The target is a STAS/SEC14 domain-containing protein from Pirellulaceae.

Target sequence: MSFALEFHDNGVFLVFADVVTDEQLLESDEGLYRHTYPEGLQFQLVDLSDVRDFQASHKTMRYLGEKDREFSQANGRQLIVVVAPTHGRANSIVWEVWAQDTSAEDPVLLTKIVDTHDEAFAWLKENGIEIT

Starting antibody Fv, numbered sequentially along the heavy (H:) and light (L:) chains: VH: DVQLQESGPSLVKPSQTLSLTCSVTGDDIRGFRWSWIRKFPGNRLEYMGYVLGTHLKSYNPSLKSRISITRDTSKNQYYLDLNSVTTEDTATYYCANGFIYYWGQGTLVTVSA VL: DIVLTQSPATLSVTPGNSVSLSCRASQSVLNGLHWYQQKSHESPRLLIKASSDRASGIPSRFSGSGSGTDFTLSINSVETEDFGMYFCQQGMILDFTFGGGTKLEIK

Every structure here, and every gain, loss or tie, is a computational estimate rather than a measurement.

The first round makes the replacement H:G53I in CDR-H2, and against the starting design it ties on predicted affinity. The glycine has no lasting contact with the target, and the isoleucine only grazes target residues H117 and D118 (residues without a chain prefix are always the target's). Nearby, H:L56 picks up F13, while H:R33 loses its bonds to D50. The added bulk seems to find little to hold, and the starting design remains the current lead.

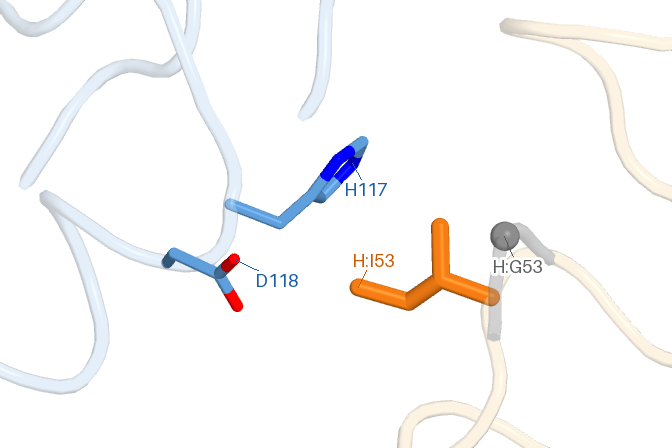
H:G53I beside target H117 and D118, with the old binder overlaid on the new pose, the old side chain gray, the new one orange and target residues blue. Dashes in these pictures mark polar contacts in a single prediction; a bond that most other predictions lack is treated as absent in the text.

With H:L56F, also in CDR-H2, the binder's modelled hold on the target is essentially unchanged. The leucine rests against H117, whereas the phenylalanine lies against F13 and F121. An aromatic ring is a natural partner for those two, but here it seems to trade one contact patch for another of similar worth. The replacement is not kept.

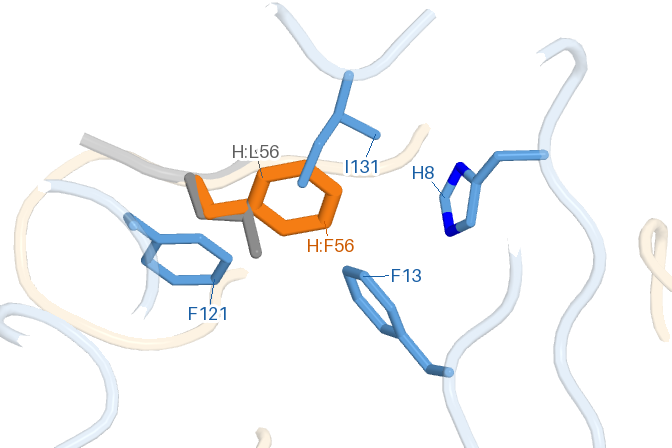
H:L56F near target H8, F13, F121 and I131, with the old binder overlaid on the new pose.

Next, L:L94F in CDR-L3 improves predicted affinity for the target. The leucine sits against A4 and E6, and its backbone hydrogen-bonds to that of L5, in the same target strand. Phenylalanine keeps all of this and also reaches V15. The larger hydrophobic side chain probably covers more of the strand surface without disturbing the backbone pairing. This variant becomes the current lead.

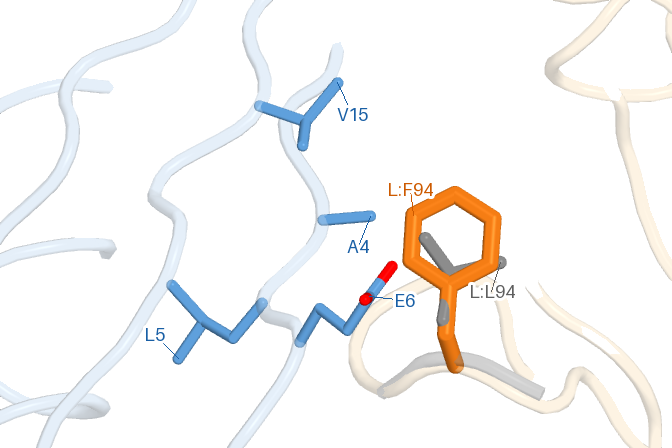
L:L94F with target A4, L5, E6 and V15.

H:L56F now returns on top of L:F94, and one would expect this variant to bind more tightly than the current lead. In this background the leucine touches F13 and H117, while the ring gathers F13, F121 and I131 into a hydrophobic cluster. H:L52 also gains F121 and H:T54 forms hydrogen bonds to D118, although H:R33 loses its salt bridge to D50, H:F99 leaves F3 and L:N31 lets go of E27.

The snugger fit of CDR-H2 may explain why a replacement that tied earlier helps now, a reminder that its value can depend on the rest of the binder. H:F56 is carried forward.

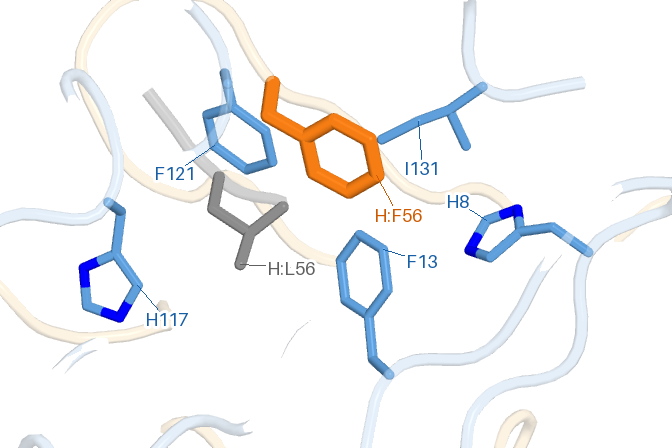
H:L56F among target H8, F13, H117, F121 and I131.

Against the current lead, H:F99N in CDR-H3 ties on computed affinity. The phenylalanine covers A4, V15 and A17, and the smaller, polar asparagine makes no consistent contact. Giving up a hydrophobic patch would ordinarily cost something, and the contacts do not explain why it doesn't here. H:F99 stays.

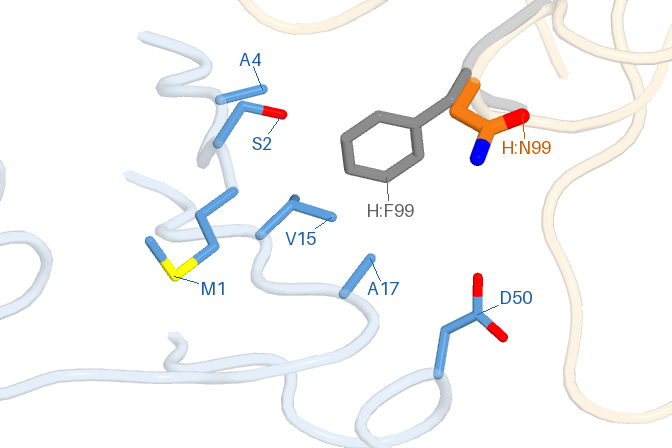
H:F99N with target M1, S2, A4, V15, A17 and D50.

In the L:I93P variant, the predicted hold on the target is far weaker. The isoleucine lies against L5 and F7, between the two CDR-L3 residues that hydrogen-bond to the backbone of L5. With proline, the complex cannot be modelled reliably, so there are no new contacts to read. Proline restricts the backbone and lacks an amide hydrogen, which could well spoil the loop's pairing with the strand. It is discarded.

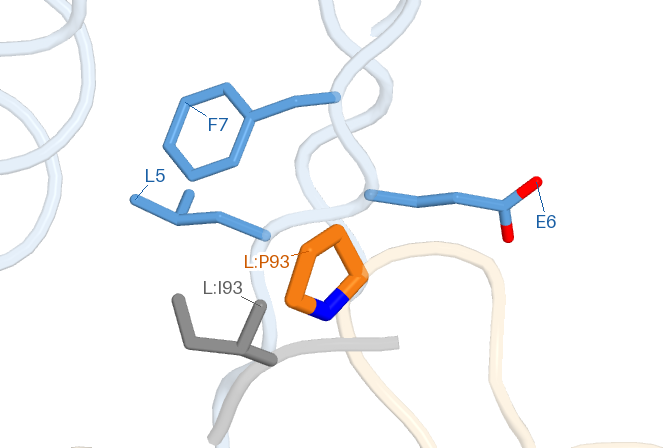
L:I93P with target L5, E6 and F7.

The pair H:F99M/L:F96V sharply weakens predicted affinity. In the current lead, these rings from CDR-H3 and CDR-L3 both touch A4, with H:F99 extending over V15 and A17. The variant yields no trustworthy binding arrangement. Swapping both rings for a flexible methionine and a short valine may leave the surface around A4 poorly filled, but their separate effects are unknown. Neither is kept.

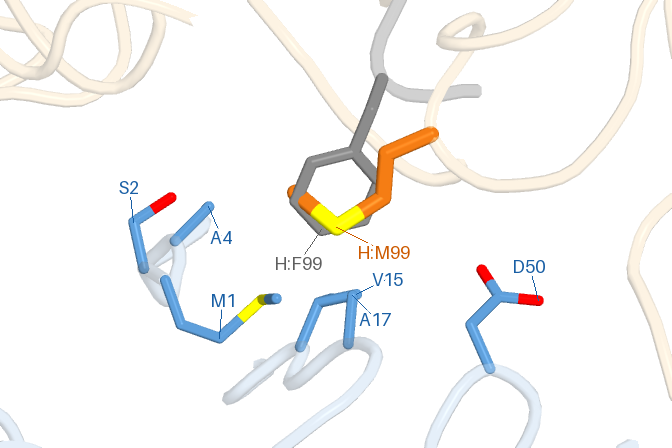
The H:F99M replacement with target M1, S2, A4, V15, A17 and D50.

One would expect L:G32R, in CDR-L1, to bind much more weakly than the current lead. The glycine has no regular partner on the target, while the arginine leans on F3. H:G31 and H:Y101 gain hydrogen bonds to S49 and S2, L:F94 touches V15 again, and L:I93 slips off L5. These changes hardly account for so large a drop. Perhaps a long, charged side chain with no salt bridge to the target is costly beside a hydrophobic ring. The glycine stays.

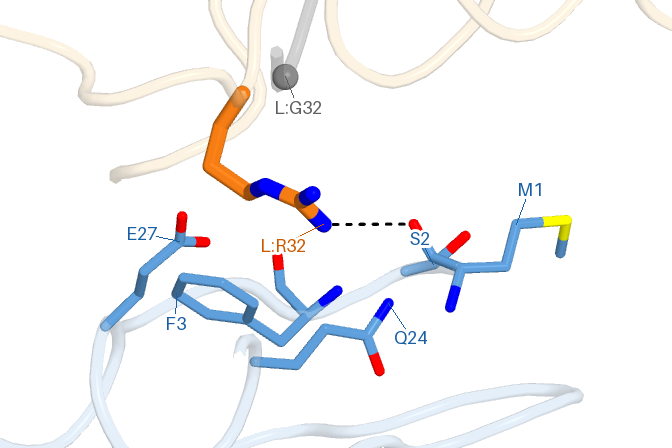
L:G32R with target M1, S2, F3, Q24 and E27.

Against the current lead, H:L52R/L:L30W loses heavily on modelled affinity. In CDR-H2, H:L52 nestles against H117 and F121, whereas arginine gives up F121, forms salt bridges with D47 and D50, and hydrogen-bonds to S49 and H117. In CDR-L1, tryptophan keeps the leucine's contact with E27, adds G31 and hydrogen-bonds to E30.

That looks like a richer interface, but H:T54 loses its bonds to D118 and H:F56 loses I131. Disturbing that part of CDR-H2 may outweigh the new polar contacts, which must also pay for shedding water. The loss cannot be assigned to either replacement alone, and both are dropped.

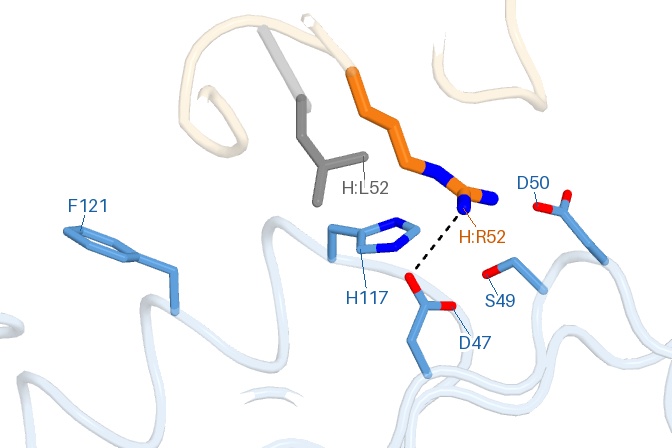
The H:L52R replacement with target D47, S49, D50, H117 and F121.

With H:G31A in CDR-H1, the computed hold on the target stays about the same. Glycine and alanine both just brush S49 and H117, and elsewhere H:Y101 gains a hydrogen bond to S2. A methyl group at this edge of the interface appears to be tolerated without adding much, so the current lead stands.

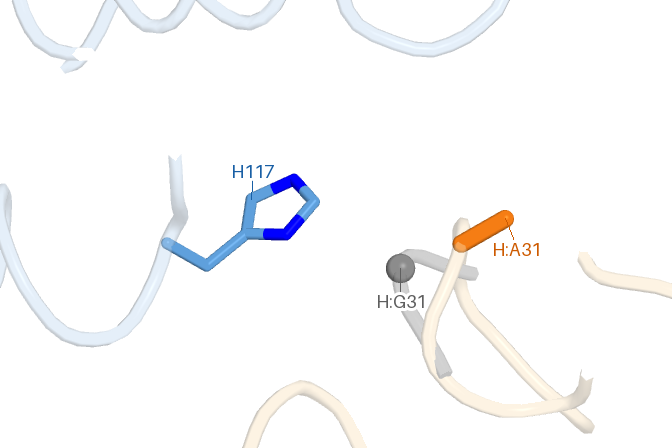
H:G31A beside target H117.

The combination H:Y50S/H:F99G greatly weakens predicted affinity. H:Y50, in CDR-H2, both lies against E6 and hydrogen-bonds to it, and H:F99 covers A4, V15 and A17. Neither small substitute keeps a stable contact. H:R33 also abandons V15 and its salt bridge with D47 to pair with E6. Removing both rings plausibly hollows out the interface and lets the arginine drift. The earlier tie for H:F99N makes the tyrosine a suspect, but glycine may behave differently from asparagine. The pair is rejected.

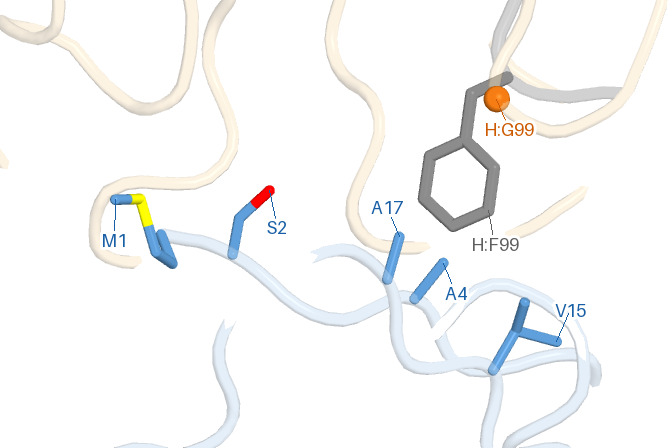
The H:F99G replacement with target M1, S2, A4, V15 and A17.

H:F99I/L:F94R would be expected to bind far more weakly than the current lead. Isoleucine retains only a glancing contact with A4. The arginine stays by E6 and hydrogen-bonds to H8, but it loses A4 and the backbone hydrogen bond to L5 that both leucine and phenylalanine made. Again H:R33 leaves V15 and D47 for E6, and H:S58 loses its hydrogen bond to E6. Together the replacements seem to unsettle the grip on the strand, and neither goes forward.

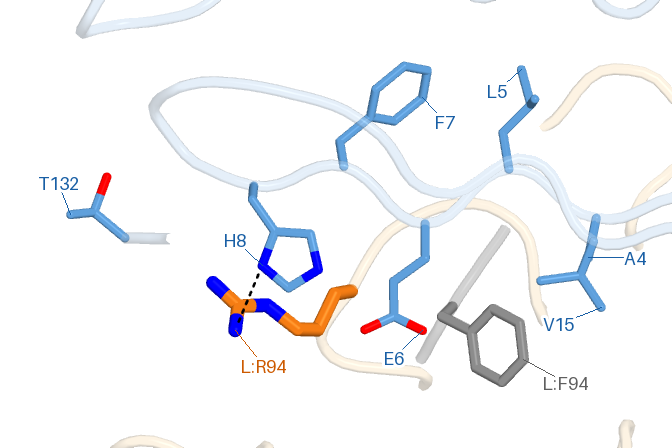
The L:F94R replacement with target A4, L5, E6, F7, H8, V15 and T132.

Against the current lead, H:Y50K loses on predicted affinity. The lysine makes a salt bridge with E6 in place of the tyrosine's hydrogen bond and close packing, and L:I93 loses touch with L5. Charge complementarity alone seems insufficient here, probably because a rigid ring offers a surface for the glutamate that a flexible lysine cannot. The tyrosine is retained.

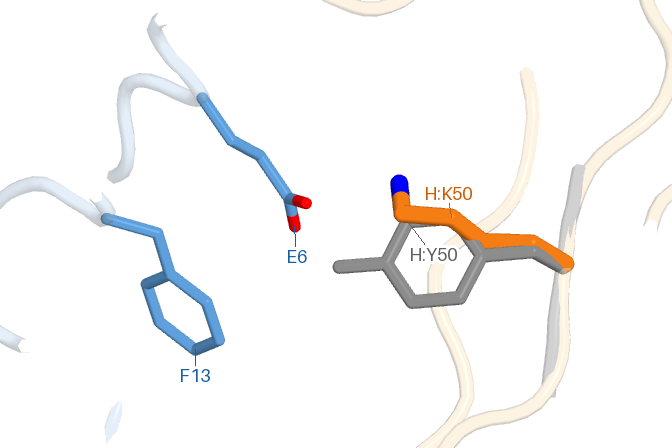
H:Y50K with target E6 and F13.

In the L:G91D/L:F94E variant, the modelled hold on the target is much weaker. In the current lead, L:G91 skims F3 and A4, and L:F94 lies over A4 and E6 while pairing with the L5 backbone. No dependable model of the new complex emerges. Putting acids in CDR-L3 next to hydrophobic residues and the negatively charged E6 is a likely problem, though the blame cannot be divided. Both are set aside.

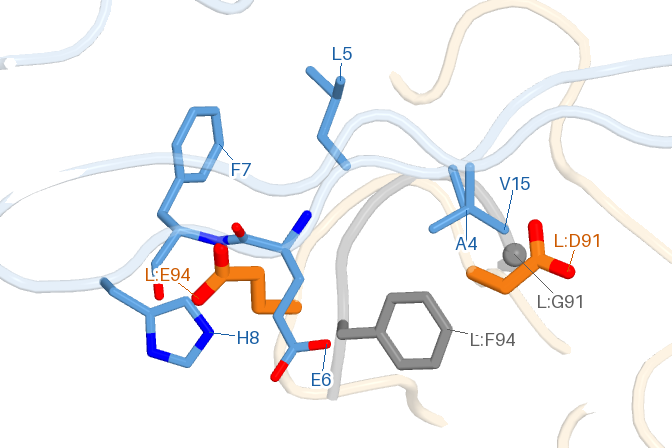
L:F94E and L:G91D with target A4, L5, E6, F7, H8 and V15, the variant overlaid on the earlier design's pose.

L:L30W/L:G91H lowers predicted affinity by a wide margin. Where the leucine touches only E27, tryptophan also reaches F3 and G31 and hydrogen-bonds to E30. The histidine meets S2 instead of skimming F3 and A4, and L:M92 gains F3. The contacts offer no clear reason for the loss, though crowding near the start of the target chain is possible. L:L30W has now appeared in two losing pairs without being tested alone. The current lead is unchanged.

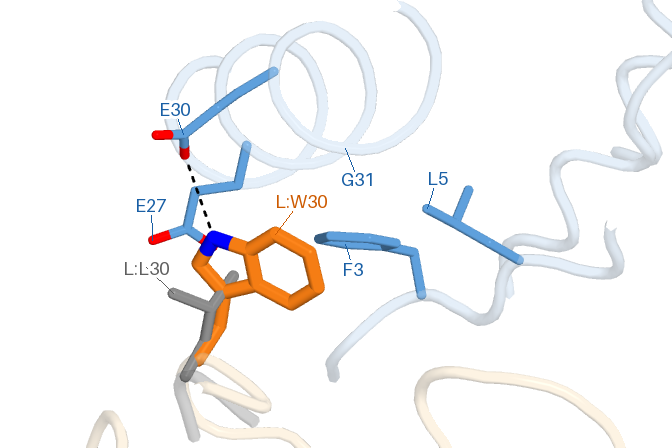
The L:L30W replacement with target F3, L5, E27, E30 and G31.

One would expect H:F32H/L:M92Y to bind more tightly than the current lead. In CDR-H1, the phenylalanine merely rests against D50, while histidine hydrogen-bonds to it, giving the acid a polar partner. In CDR-L3, tyrosine preserves the methionine's backbone hydrogen bond to L5 and adds side-chain contact with F3 and L5, as L:I93 gives up L5. Each replacement makes chemical sense, but the gain belongs to the pair, and both are carried forward.

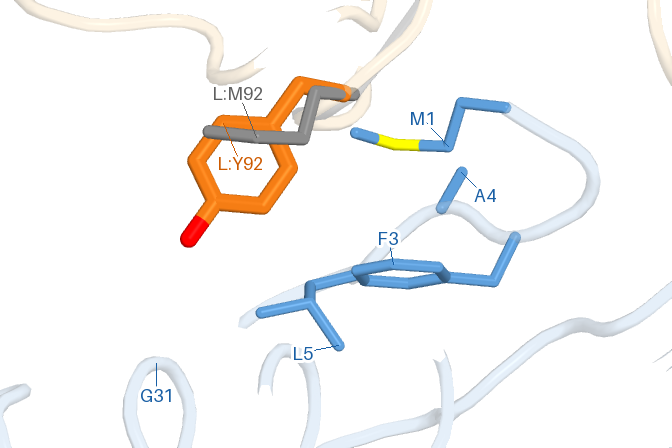
The L:M92Y replacement with target M1, F3, A4, L5 and G31.

Against this new lead, L:H34F in CDR-L1 ties on computed affinity. The histidine has no persistent target contact and the phenylalanine only brushes S2, while L:I93 regains L5. The position seems too far from the target for this swap to matter, and it is not adopted.

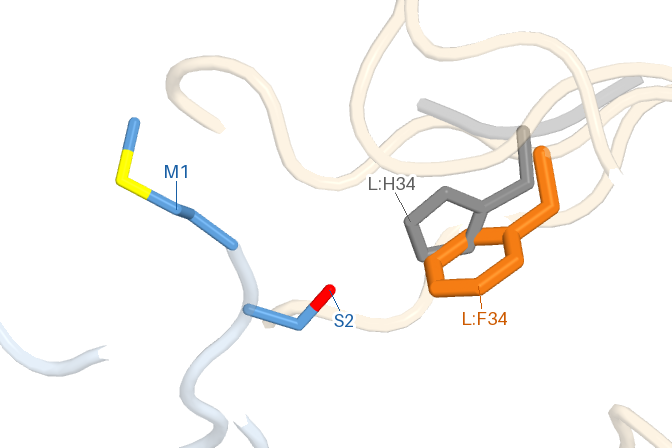
L:H34F near target M1 and S2.

The best design overall therefore carries H:F32H/H:L56F/L:M92Y/L:L94F. It is predicted to bind far better than the starting design, and its interface is modelled with confidence.

Final sequence: VH: DVQLQESGPSLVKPSQTLSLTCSVTGDDIRGHRWSWIRKFPGNRLEYMGYVLGTHFKSYNPSLKSRISITRDTSKNQYYLDLNSVTTEDTATYYCANGFIYYWGQGTLVTVSA VL: DIVLTQSPATLSVTPGNSVSLSCRASQSVLNGLHWYQQKSHESPRLLIKASSDRASGIPSRFSGSGSGTDFTLSINSVETEDFGMYFCQQGYIFDFTFGGGTKLEIK

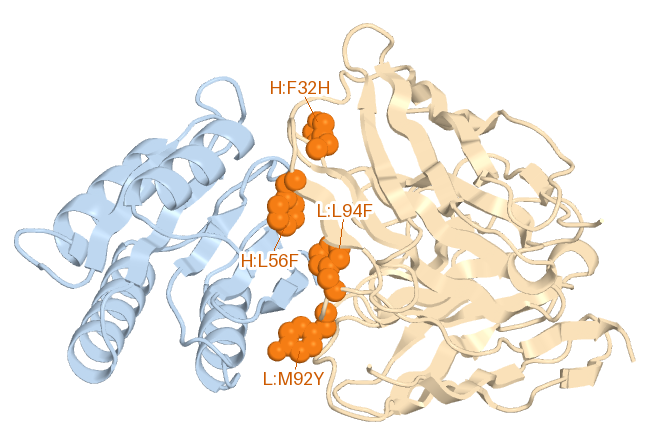
The whole final complex, with the target pale blue, the binder pale orange and the side chains that differ from the start as orange spheres.

For this target, the predictions favor a CDR-L3 that pairs with the backbone of L5 and covers the surrounding strand with large, uncharged side chains. L:Y92 meets F3 and L5, L:I93 meets F7, L:F94 lies over A4 and E6, and L:F96 adds to the cover on A4. They also favor hydrophobic residues on the patch formed by F13, F121 and I131, with a ring at H:56 and leucine at H:52 beside it. H:F99 covers V15 and A17, although asparagine does about as well there.

Around those surfaces, the favored design gives the target's acids well-placed polar partners: H:Y50 and H:S58 for E6, H:R33 for D47, H:H32 for D50, H:T54 for D118 and the framework residue L:K49 for D18.

The predictions argue against proline at L:93, arginine at L:32 and lysine at H:50. With less certainty, since the evidence comes from pairs, they also discourage charge at L:94 or H:52, larger residues at L:91 or L:30, and removing two interface rings at once. Extra salt bridges and contacts are no guarantee of a gain, and the variants that fare best keep the backbone pairing intact while fitting the neighboring surface more closely.